Biochemist: Which surface does this 93-residue minibinder cover? Its target is a bacterial molybdopterin synthase sulfur carrier subunit.

Target: MATVIIPAPLRVFSNGESKAEVPGATLGALLRALDDRYPGIYDRVVAEGRVRPELAIAIDGEAASYSLHEPLRPNADITIIPAIGGG

Starting binder: SMIKEKIFANLERDLKKVVEKDHKSIKALLDELYPVAEKYHKIAKKNGISDEELDNKIKGAVGKNAKKKGYSDDEILEIGIKLDGINKEIRAQ

The predicted pose of the binder on its target:
Amino acid sequence: MATVIIPAPLRVFSNGESKAEVPGATLGALLRALDDRYPGIYDRVVAEGRVRPELAIAIDGEAASYSLHEPLRPNADITIIPAIGGG
Amino acid sequence: SMIKEKIFANLERDLKKVVEKDHKSIKALLDELYPVAEKYHKIAKKNGISDEELDNKIKGAVGKNAKKKGYSDDEILEIGIKLDGINKEIRAQ
């Protein structure tokens, strides 16, 4: 199970939860599992087969332009970061 | 604590009542949400509830009830972004 940190503006989709533990062998699978728990959140993160450009993803503390096929370790830490000042 | 649980139950009740109304626009909805958020920020401060915990409870209640009311996910995202602005504005007072 990976831990996902949900950014403040998306917590309207997560019942106010800032963290979720979800499975996924890849980033894309993890985001789909997050959507199974919180319907609607996948499309807020992903468009046209990639992470939306206004967001950044940190995997285990390293932010980069990850593909949805990026492999994840079993207990990965995922942070979804708004690229423009979040709150 | 039982006090915090009652505060959050009352918060959800009050937010649900606002979201359930037929609003002419998202702006109209947010204008009605503002005084509820302001009231509960004052209550939370008096009771040692952190700003983040309160803000998350507000977003959770509004998002859940907006989905039940039939708002689209695009509309719910707009509401969430603007709620962050409202909560920041209230905290700056």

Structural biologist: Binder helices 3 and 4 cover a helical patch where the target's nonpolar Ala8, Val12 and Phe13 lie alongside its Arg11 and Arg44. All structures and effects of substitutions here are computed, not measured.

Biochemist: Call the best design so far the template. Round 1 is D84Q, in helix 4, where Asp84 grazes target Ala8 and Pro9. Is it likely to make the binder stickier?

Structural biologist: No, likely far less sticky. The variant has no reliable placement on the target, and aspartate's faint contacts don't explain why.

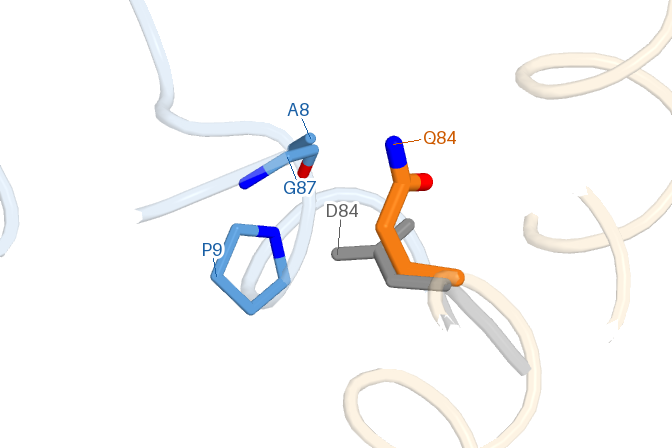
D84Q overlaid on the template's pose, with the old side chain gray, the new one orange and target Ala8 and Pro9 blue. These views use one predicted model apiece and draw its polar contacts as dashes; a bond that most other predictions lack is treated as absent in the text.

Biochemist: Would the smaller D84S, at that same spot, be a gain or a loss?

Structural biologist: A large predicted loss, again without a dependable pose. Both replacements are neutral, so the charge may matter.

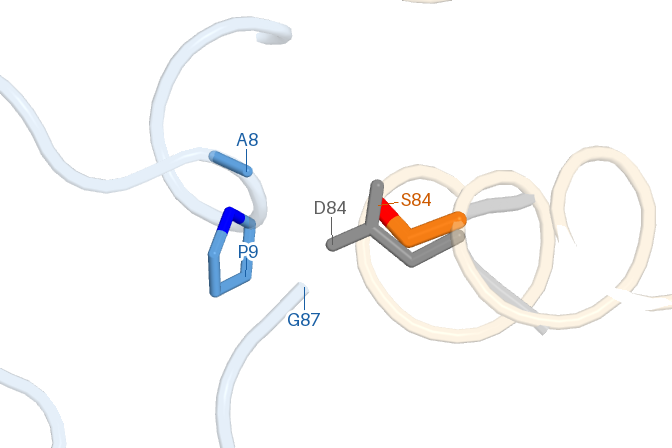
D84S overlaid on the template's pose, near target Ala8 and Pro9.

Biochemist: Round 3 pairs D84E with K67M, in helix 3, where Lys67 brushes target Pro39. Is binding better, or not?

Structural biologist: It's predicted to be far worse, with the pose uncertain. Keeping the charge at 84 isn't enough in this pair, though either substitution could be responsible.

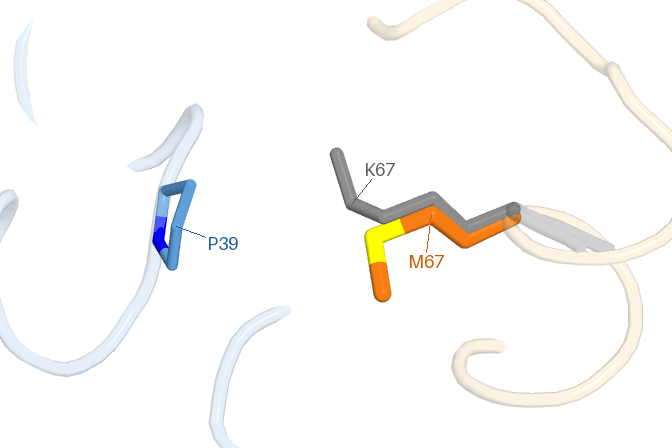
K67M overlaid on the template's pose, beside target Pro39.

Biochemist: Round 4 combines K67I with L77F. Leu77, in helix 4, rests against target Phe13 and Arg44. Would it bind better or worse?

Structural biologist: Much worse, the prediction suggests, and no clear arrangement emerges. A ring at 77 might crowd the target, but its effect isn't isolated.

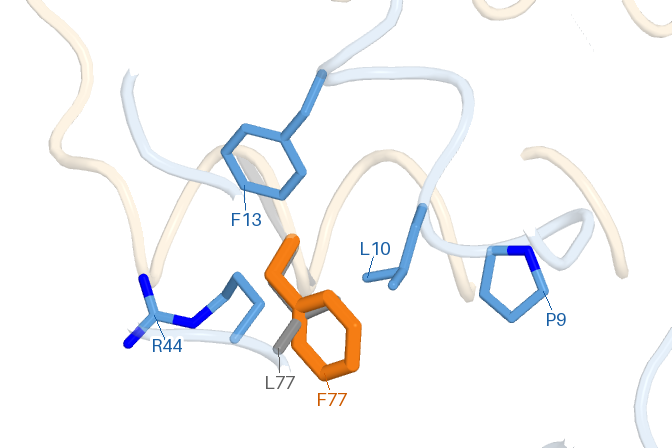
L77F overlaid on the template's pose, near target Phe13 and Arg44.

Biochemist: Gly60, in helix 3, lightly meets target Arg11, Asn15 and Gly16. Would you expect G60S to destabilise the complex?

Structural biologist: Yes, likely severely. The placement becomes doubtful; perhaps a polar side chain fits poorly so near the target's loop.

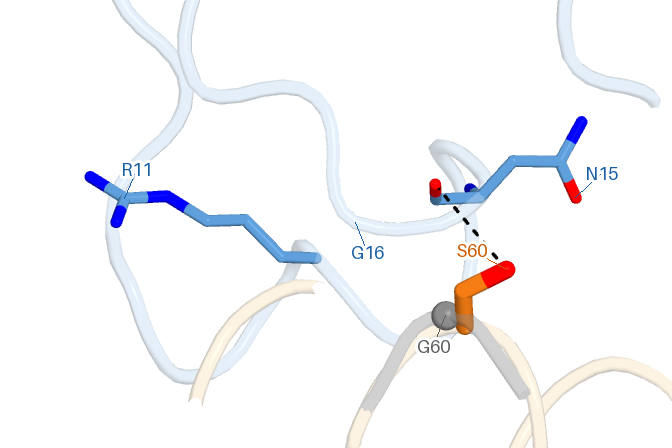
G60S with target Arg11, Asn15 and Gly16.

Biochemist: Asp73, in helix 4, lies against target Phe13. Where does D73H stand relative to the template?

Structural biologist: Behind it in predicted binding. Histidine still meets that ring, so the contacts don't explain the drop. Losing negative charge near target Arg44 may contribute.

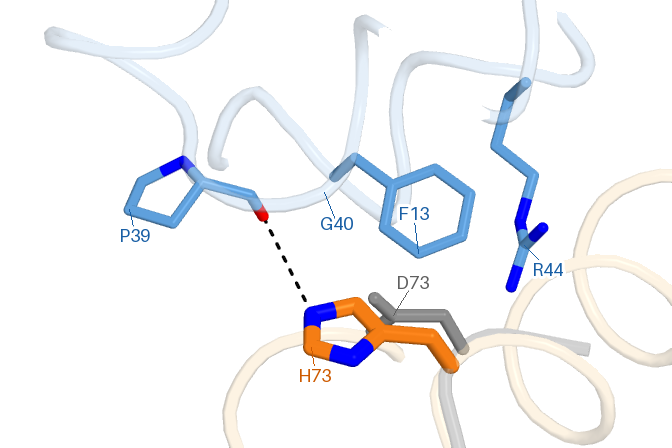
D73H with target Phe13 and Arg44.

Biochemist: Asn56, in helix 3, hydrogen-bonds to target Arg11 and sits against target Gly16. Is N56H likely to be stickier?

Structural biologist: No, likely much less sticky, with no settled pose. A bulkier ring may be unable to reproduce the amide's hydrogen bond.

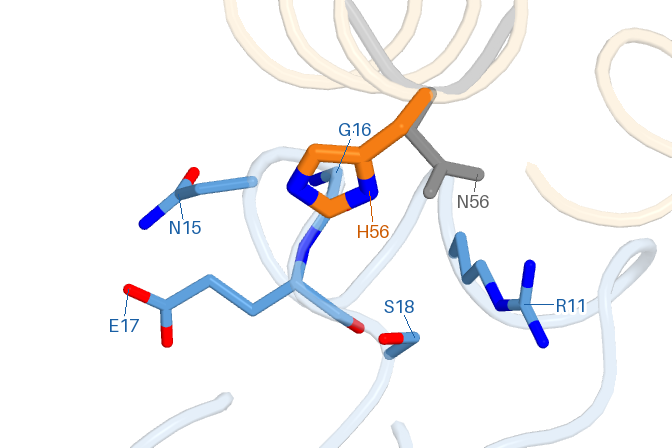
N56H overlaid on the template's pose, near target Arg11 and Gly16.

Biochemist: Round 8 joins K67S and D84Q, at the light contacts with target Pro39, Ala8 and Pro9. Gain or loss?

Structural biologist: A heavy predicted loss, without a trustworthy pose. D84Q does that alone, so we learn little about serine.

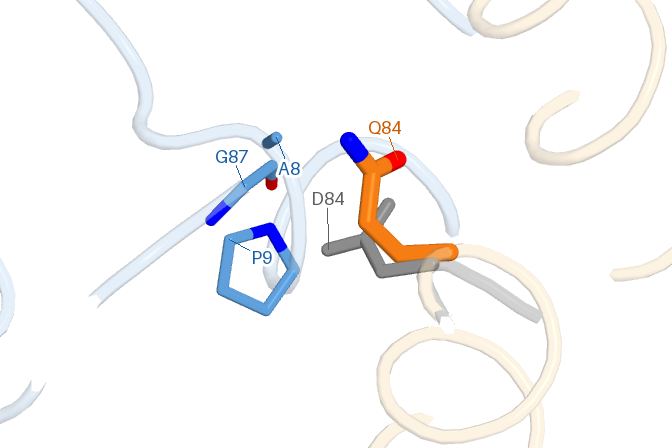
D84Q overlaid on the template's pose, beside target Ala8 and Pro9.

Biochemist: Round 9 makes G63A, where helix 3 skims target Val12, and D73I, at the contact with target Phe13. Is binding better?

Structural biologist: No, it's computed to be far worse, and the placement is unclear. Crowding at 63 or lost charge at 73 could be the cause.

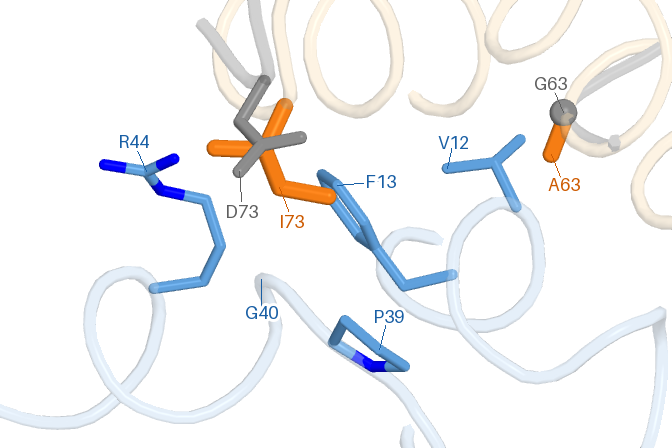
D73I and G63A overlaid on the template's pose, near target Val12 and Phe13.

Biochemist: Would it bind better or worse after G60H, replacing the glycine beside target Asn15 and Gly16?

Structural biologist: Far worse, as modelled. No firm pose emerges, and histidine is plausibly too large for that gap.

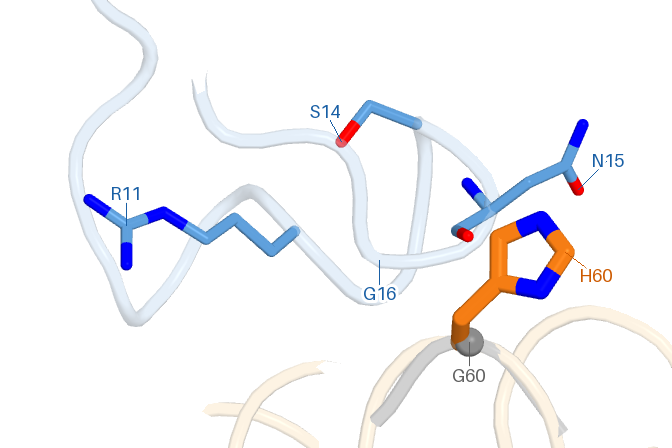
G60H overlaid on the template's pose, near target Arg11, Asn15 and Gly16.

Biochemist: Round 11 couples G60N with K59E. Lys59, in helix 3, hydrogen-bonds to the target's Ala8 backbone and leans on its Arg11 and Val12. Would you expect destabilisation?

Structural biologist: Yes, the complex is likely greatly destabilised, its geometry uncertain. Glutamate cannot donate lysine's hydrogen bond, but Asn60 could also be at fault.

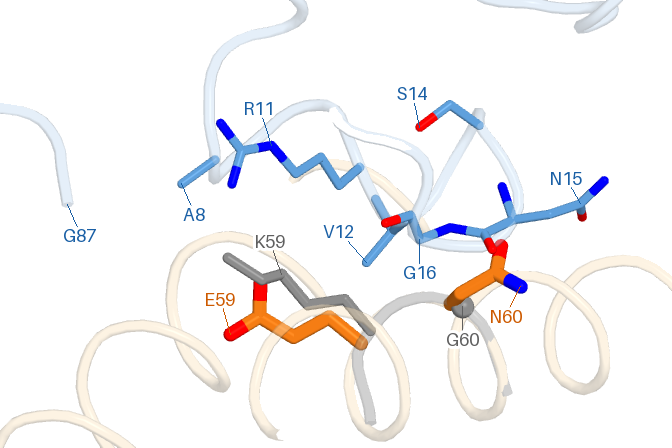
K59E and G60N overlaid on the template's pose, near target Ala8, Arg11, Val12 and Asn15.

Biochemist: In helix 4, Asp73 touches target Phe13 and Asp74 forms a salt bridge with target Arg44. Where does D73Y with D74V stand?

Structural biologist: Far behind the template in the prediction, with no convincing placement. Removing both acids probably costs the attraction to that arginine.

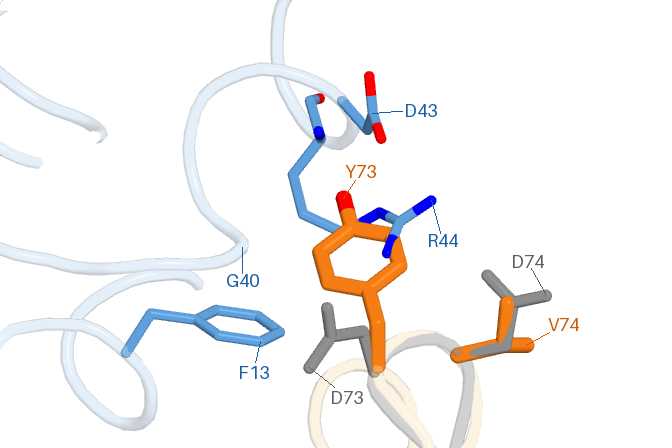
D73Y and D74V overlaid on the template's pose, near target Phe13 and Arg44.

Biochemist: Round 13 puts G80M and K88D in helix 4. Gly80 just reaches target Val12, and Lys88 has no lasting contact. Likely stickier?

Structural biologist: No, likely far less sticky, and the pose is unresolved. Methionine may hold the helix off the target, though the charge reversal could matter too.

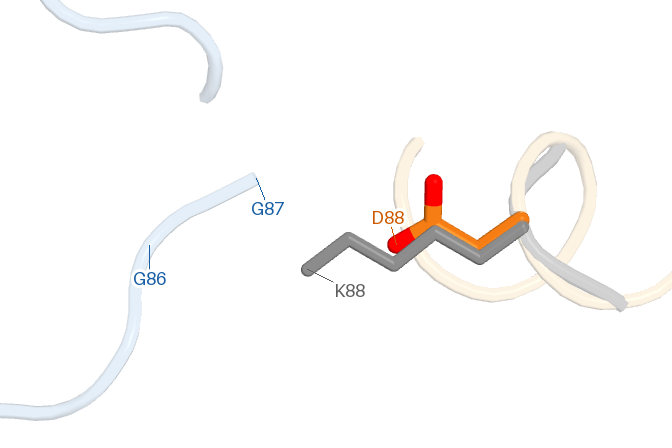
K88D overlaid on the template's pose, near target Gly86 and Gly87.

Biochemist: Would G63L with L77M be a gain or a loss? The glycine grazes target Val12, and the leucine meets target Phe13 and Arg44.

Structural biologist: A large computed loss, with no reliable pose. Both pairs that enlarge position 63 fare badly, hinting at limited room without proving it.

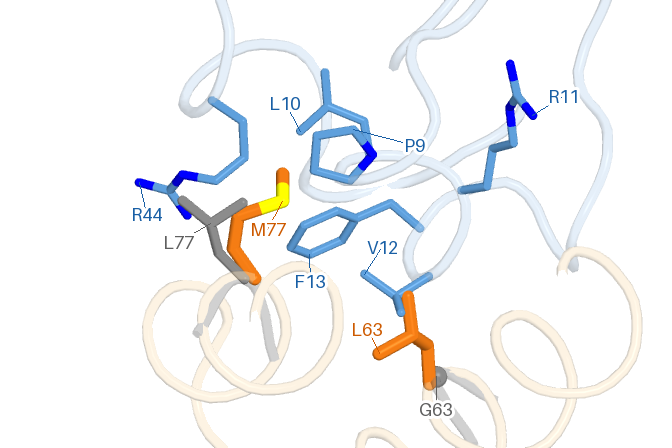
L77M and G63L overlaid on the template's pose, near target Val12, Phe13 and Arg44.

Biochemist: Round 15 is K59F, replacing the lysine that bonds to the target's Ala8 backbone and lies along its Arg11 and Val12. Is binding better, or not?

Structural biologist: Better, yes, by a large predicted margin, and this becomes the template. Phe59 gives up the hydrogen bond but nestles against all three residues. Elsewhere, binder Asp73 gains a salt bridge to target Arg44, and binder Ile81 meets target Pro9. The ring probably covers this largely nonpolar patch well, without the cost of stripping water from a charged group.

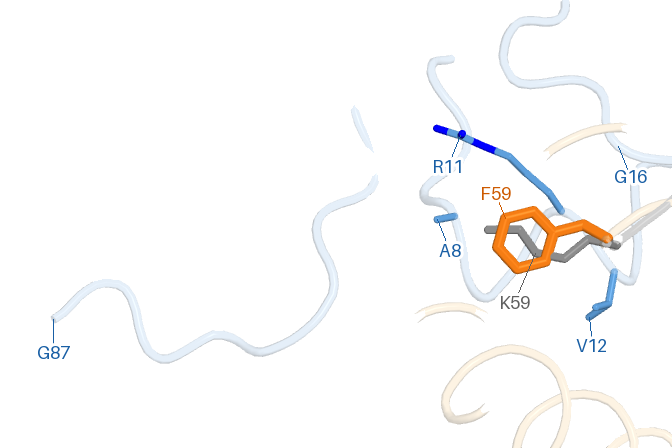
K59F with target Ala8, Arg11 and Val12.

Biochemist: On that template, L77G removes the side chain resting on target Phe13 and Arg44. Better or worse?

Structural biologist: Better in the prediction, so it is carried forward. Gly77 hardly reaches either residue. Binder Phe59 and Asp84 now press on target Pro9, while the new contacts of binder Asp73 and Ile81 disappear. Glycine usually costs helix stability, but shedding bulk may let the binder settle more favorably.

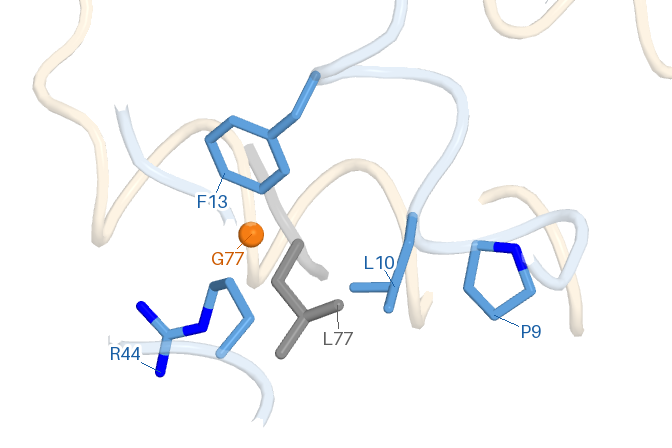
L77G with target Pro9, Phe13 and Arg44.

Biochemist: Binder Lys67 still only brushes target Pro39. Would you expect K67R to destabilise the complex?

Structural biologist: No, stability likely stays about the same, and the template keeps lysine. Arginine hydrogen-bonds to that proline's backbone, but may merely replace a bond to water.

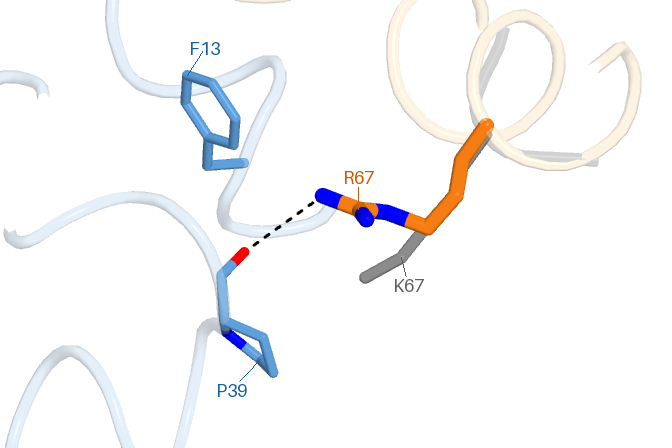
K67R with target Phe13 and Pro39.

Biochemist: Round 18 is G60N alone, at the glycine skimming target Arg11, Asn15 and Gly16. Where does it stand?

Structural biologist: Far behind the template in modelled binding. Asn60 lies against target Asn15, binder Asn56 bonds to the target's Gly16 backbone, and binder Ile81 replaces Phe59 against target Pro9. The added contacts don't explain the loss; accommodating a polar amide here may be costly.

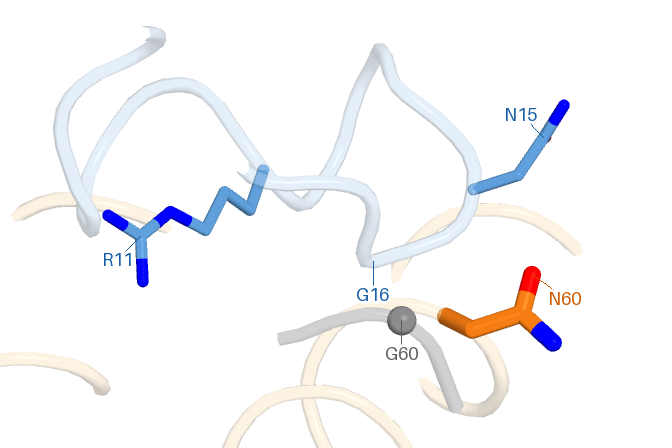
G60N with target Arg11, Asn15 and Gly16.

Biochemist: Round 19 combines G60A, at that same glycine, with D55E in helix 3, where Asp55 grazes target Ala8 and Arg11. Likely stickier?

Structural biologist: Yes, likely stickier, and both enter the template. Ala60 rests on target Asn15, Glu55 has no persistent contact, and binder Phe59 loses its packing against target Pro9. A methyl may fill a space unsuited to polar or larger groups, and both substitutions favor helix formation. Neither can take the credit alone.

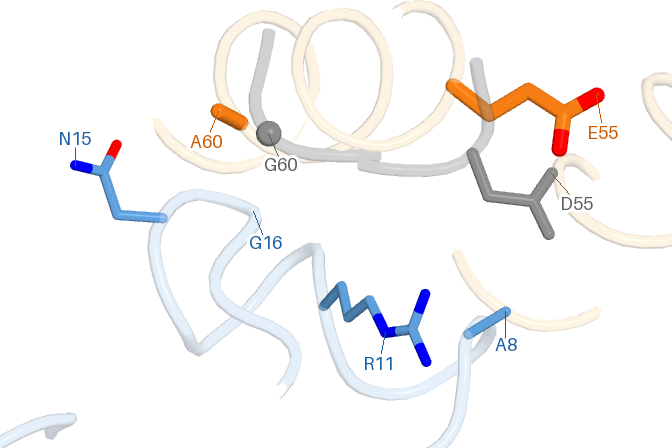
G60A and D55E with target Ala8, Arg11, Asn15 and Gly16.

Biochemist: Which design is best overall?

Structural biologist: That one, carrying D55E, K59F, G60A and L77G. It is predicted to bind far better than the start, with a confidently modelled interface.

Final binder: SMIKEKIFANLERDLKKVVEKDHKSIKALLDELYPVAEKYHKIAKKNGISDEELENKIFAAVGKNAKKKGYSDDEIGEIGIKLDGINKEIRAQ

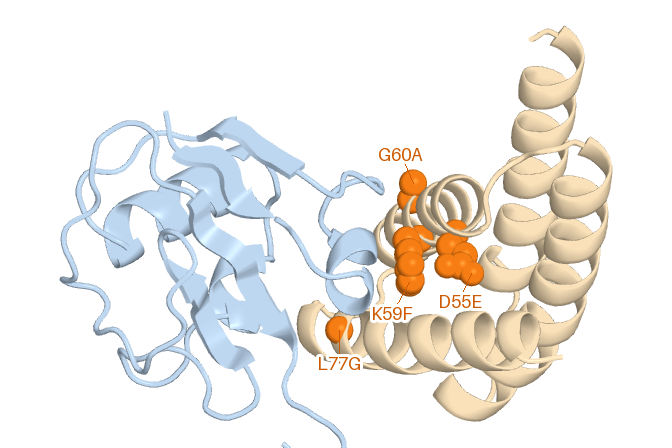
The final complex, with the target pale blue, the binder pale orange and side chains that differ from the start as orange spheres.

Biochemist: So what does this target want from a binder?

Structural biologist: The predictions favor a nonpolar center, with an aromatic ring at binder position 59 against target Ala8, Arg11 and Val12, and binder Ile76 against target Val12 and Phe13. Polar partners surround it: binder Glu52 and Asn56 engage target Arg11, and binder Asp74 pairs with target Arg44. The binder's Asp73 and Asp84 rest on target Phe13 and Pro9 respectively, while lysine or arginine at 67 can bond to the target's Pro39 backbone. Binder Glu52 and Ile76 are never varied, so their case rests on contacts alone.

The predictions also favor small residues nearby: glycine at 77, and alanine at 60, seen only alongside Glu55. They argue against serine, asparagine or histidine at 60, histidine at 56 or 73, and glutamine or serine at 84. Enlarging binder Gly63 or Gly80, or removing the acid at 74, also looks unfavorable, though that evidence comes only from paired substitutions.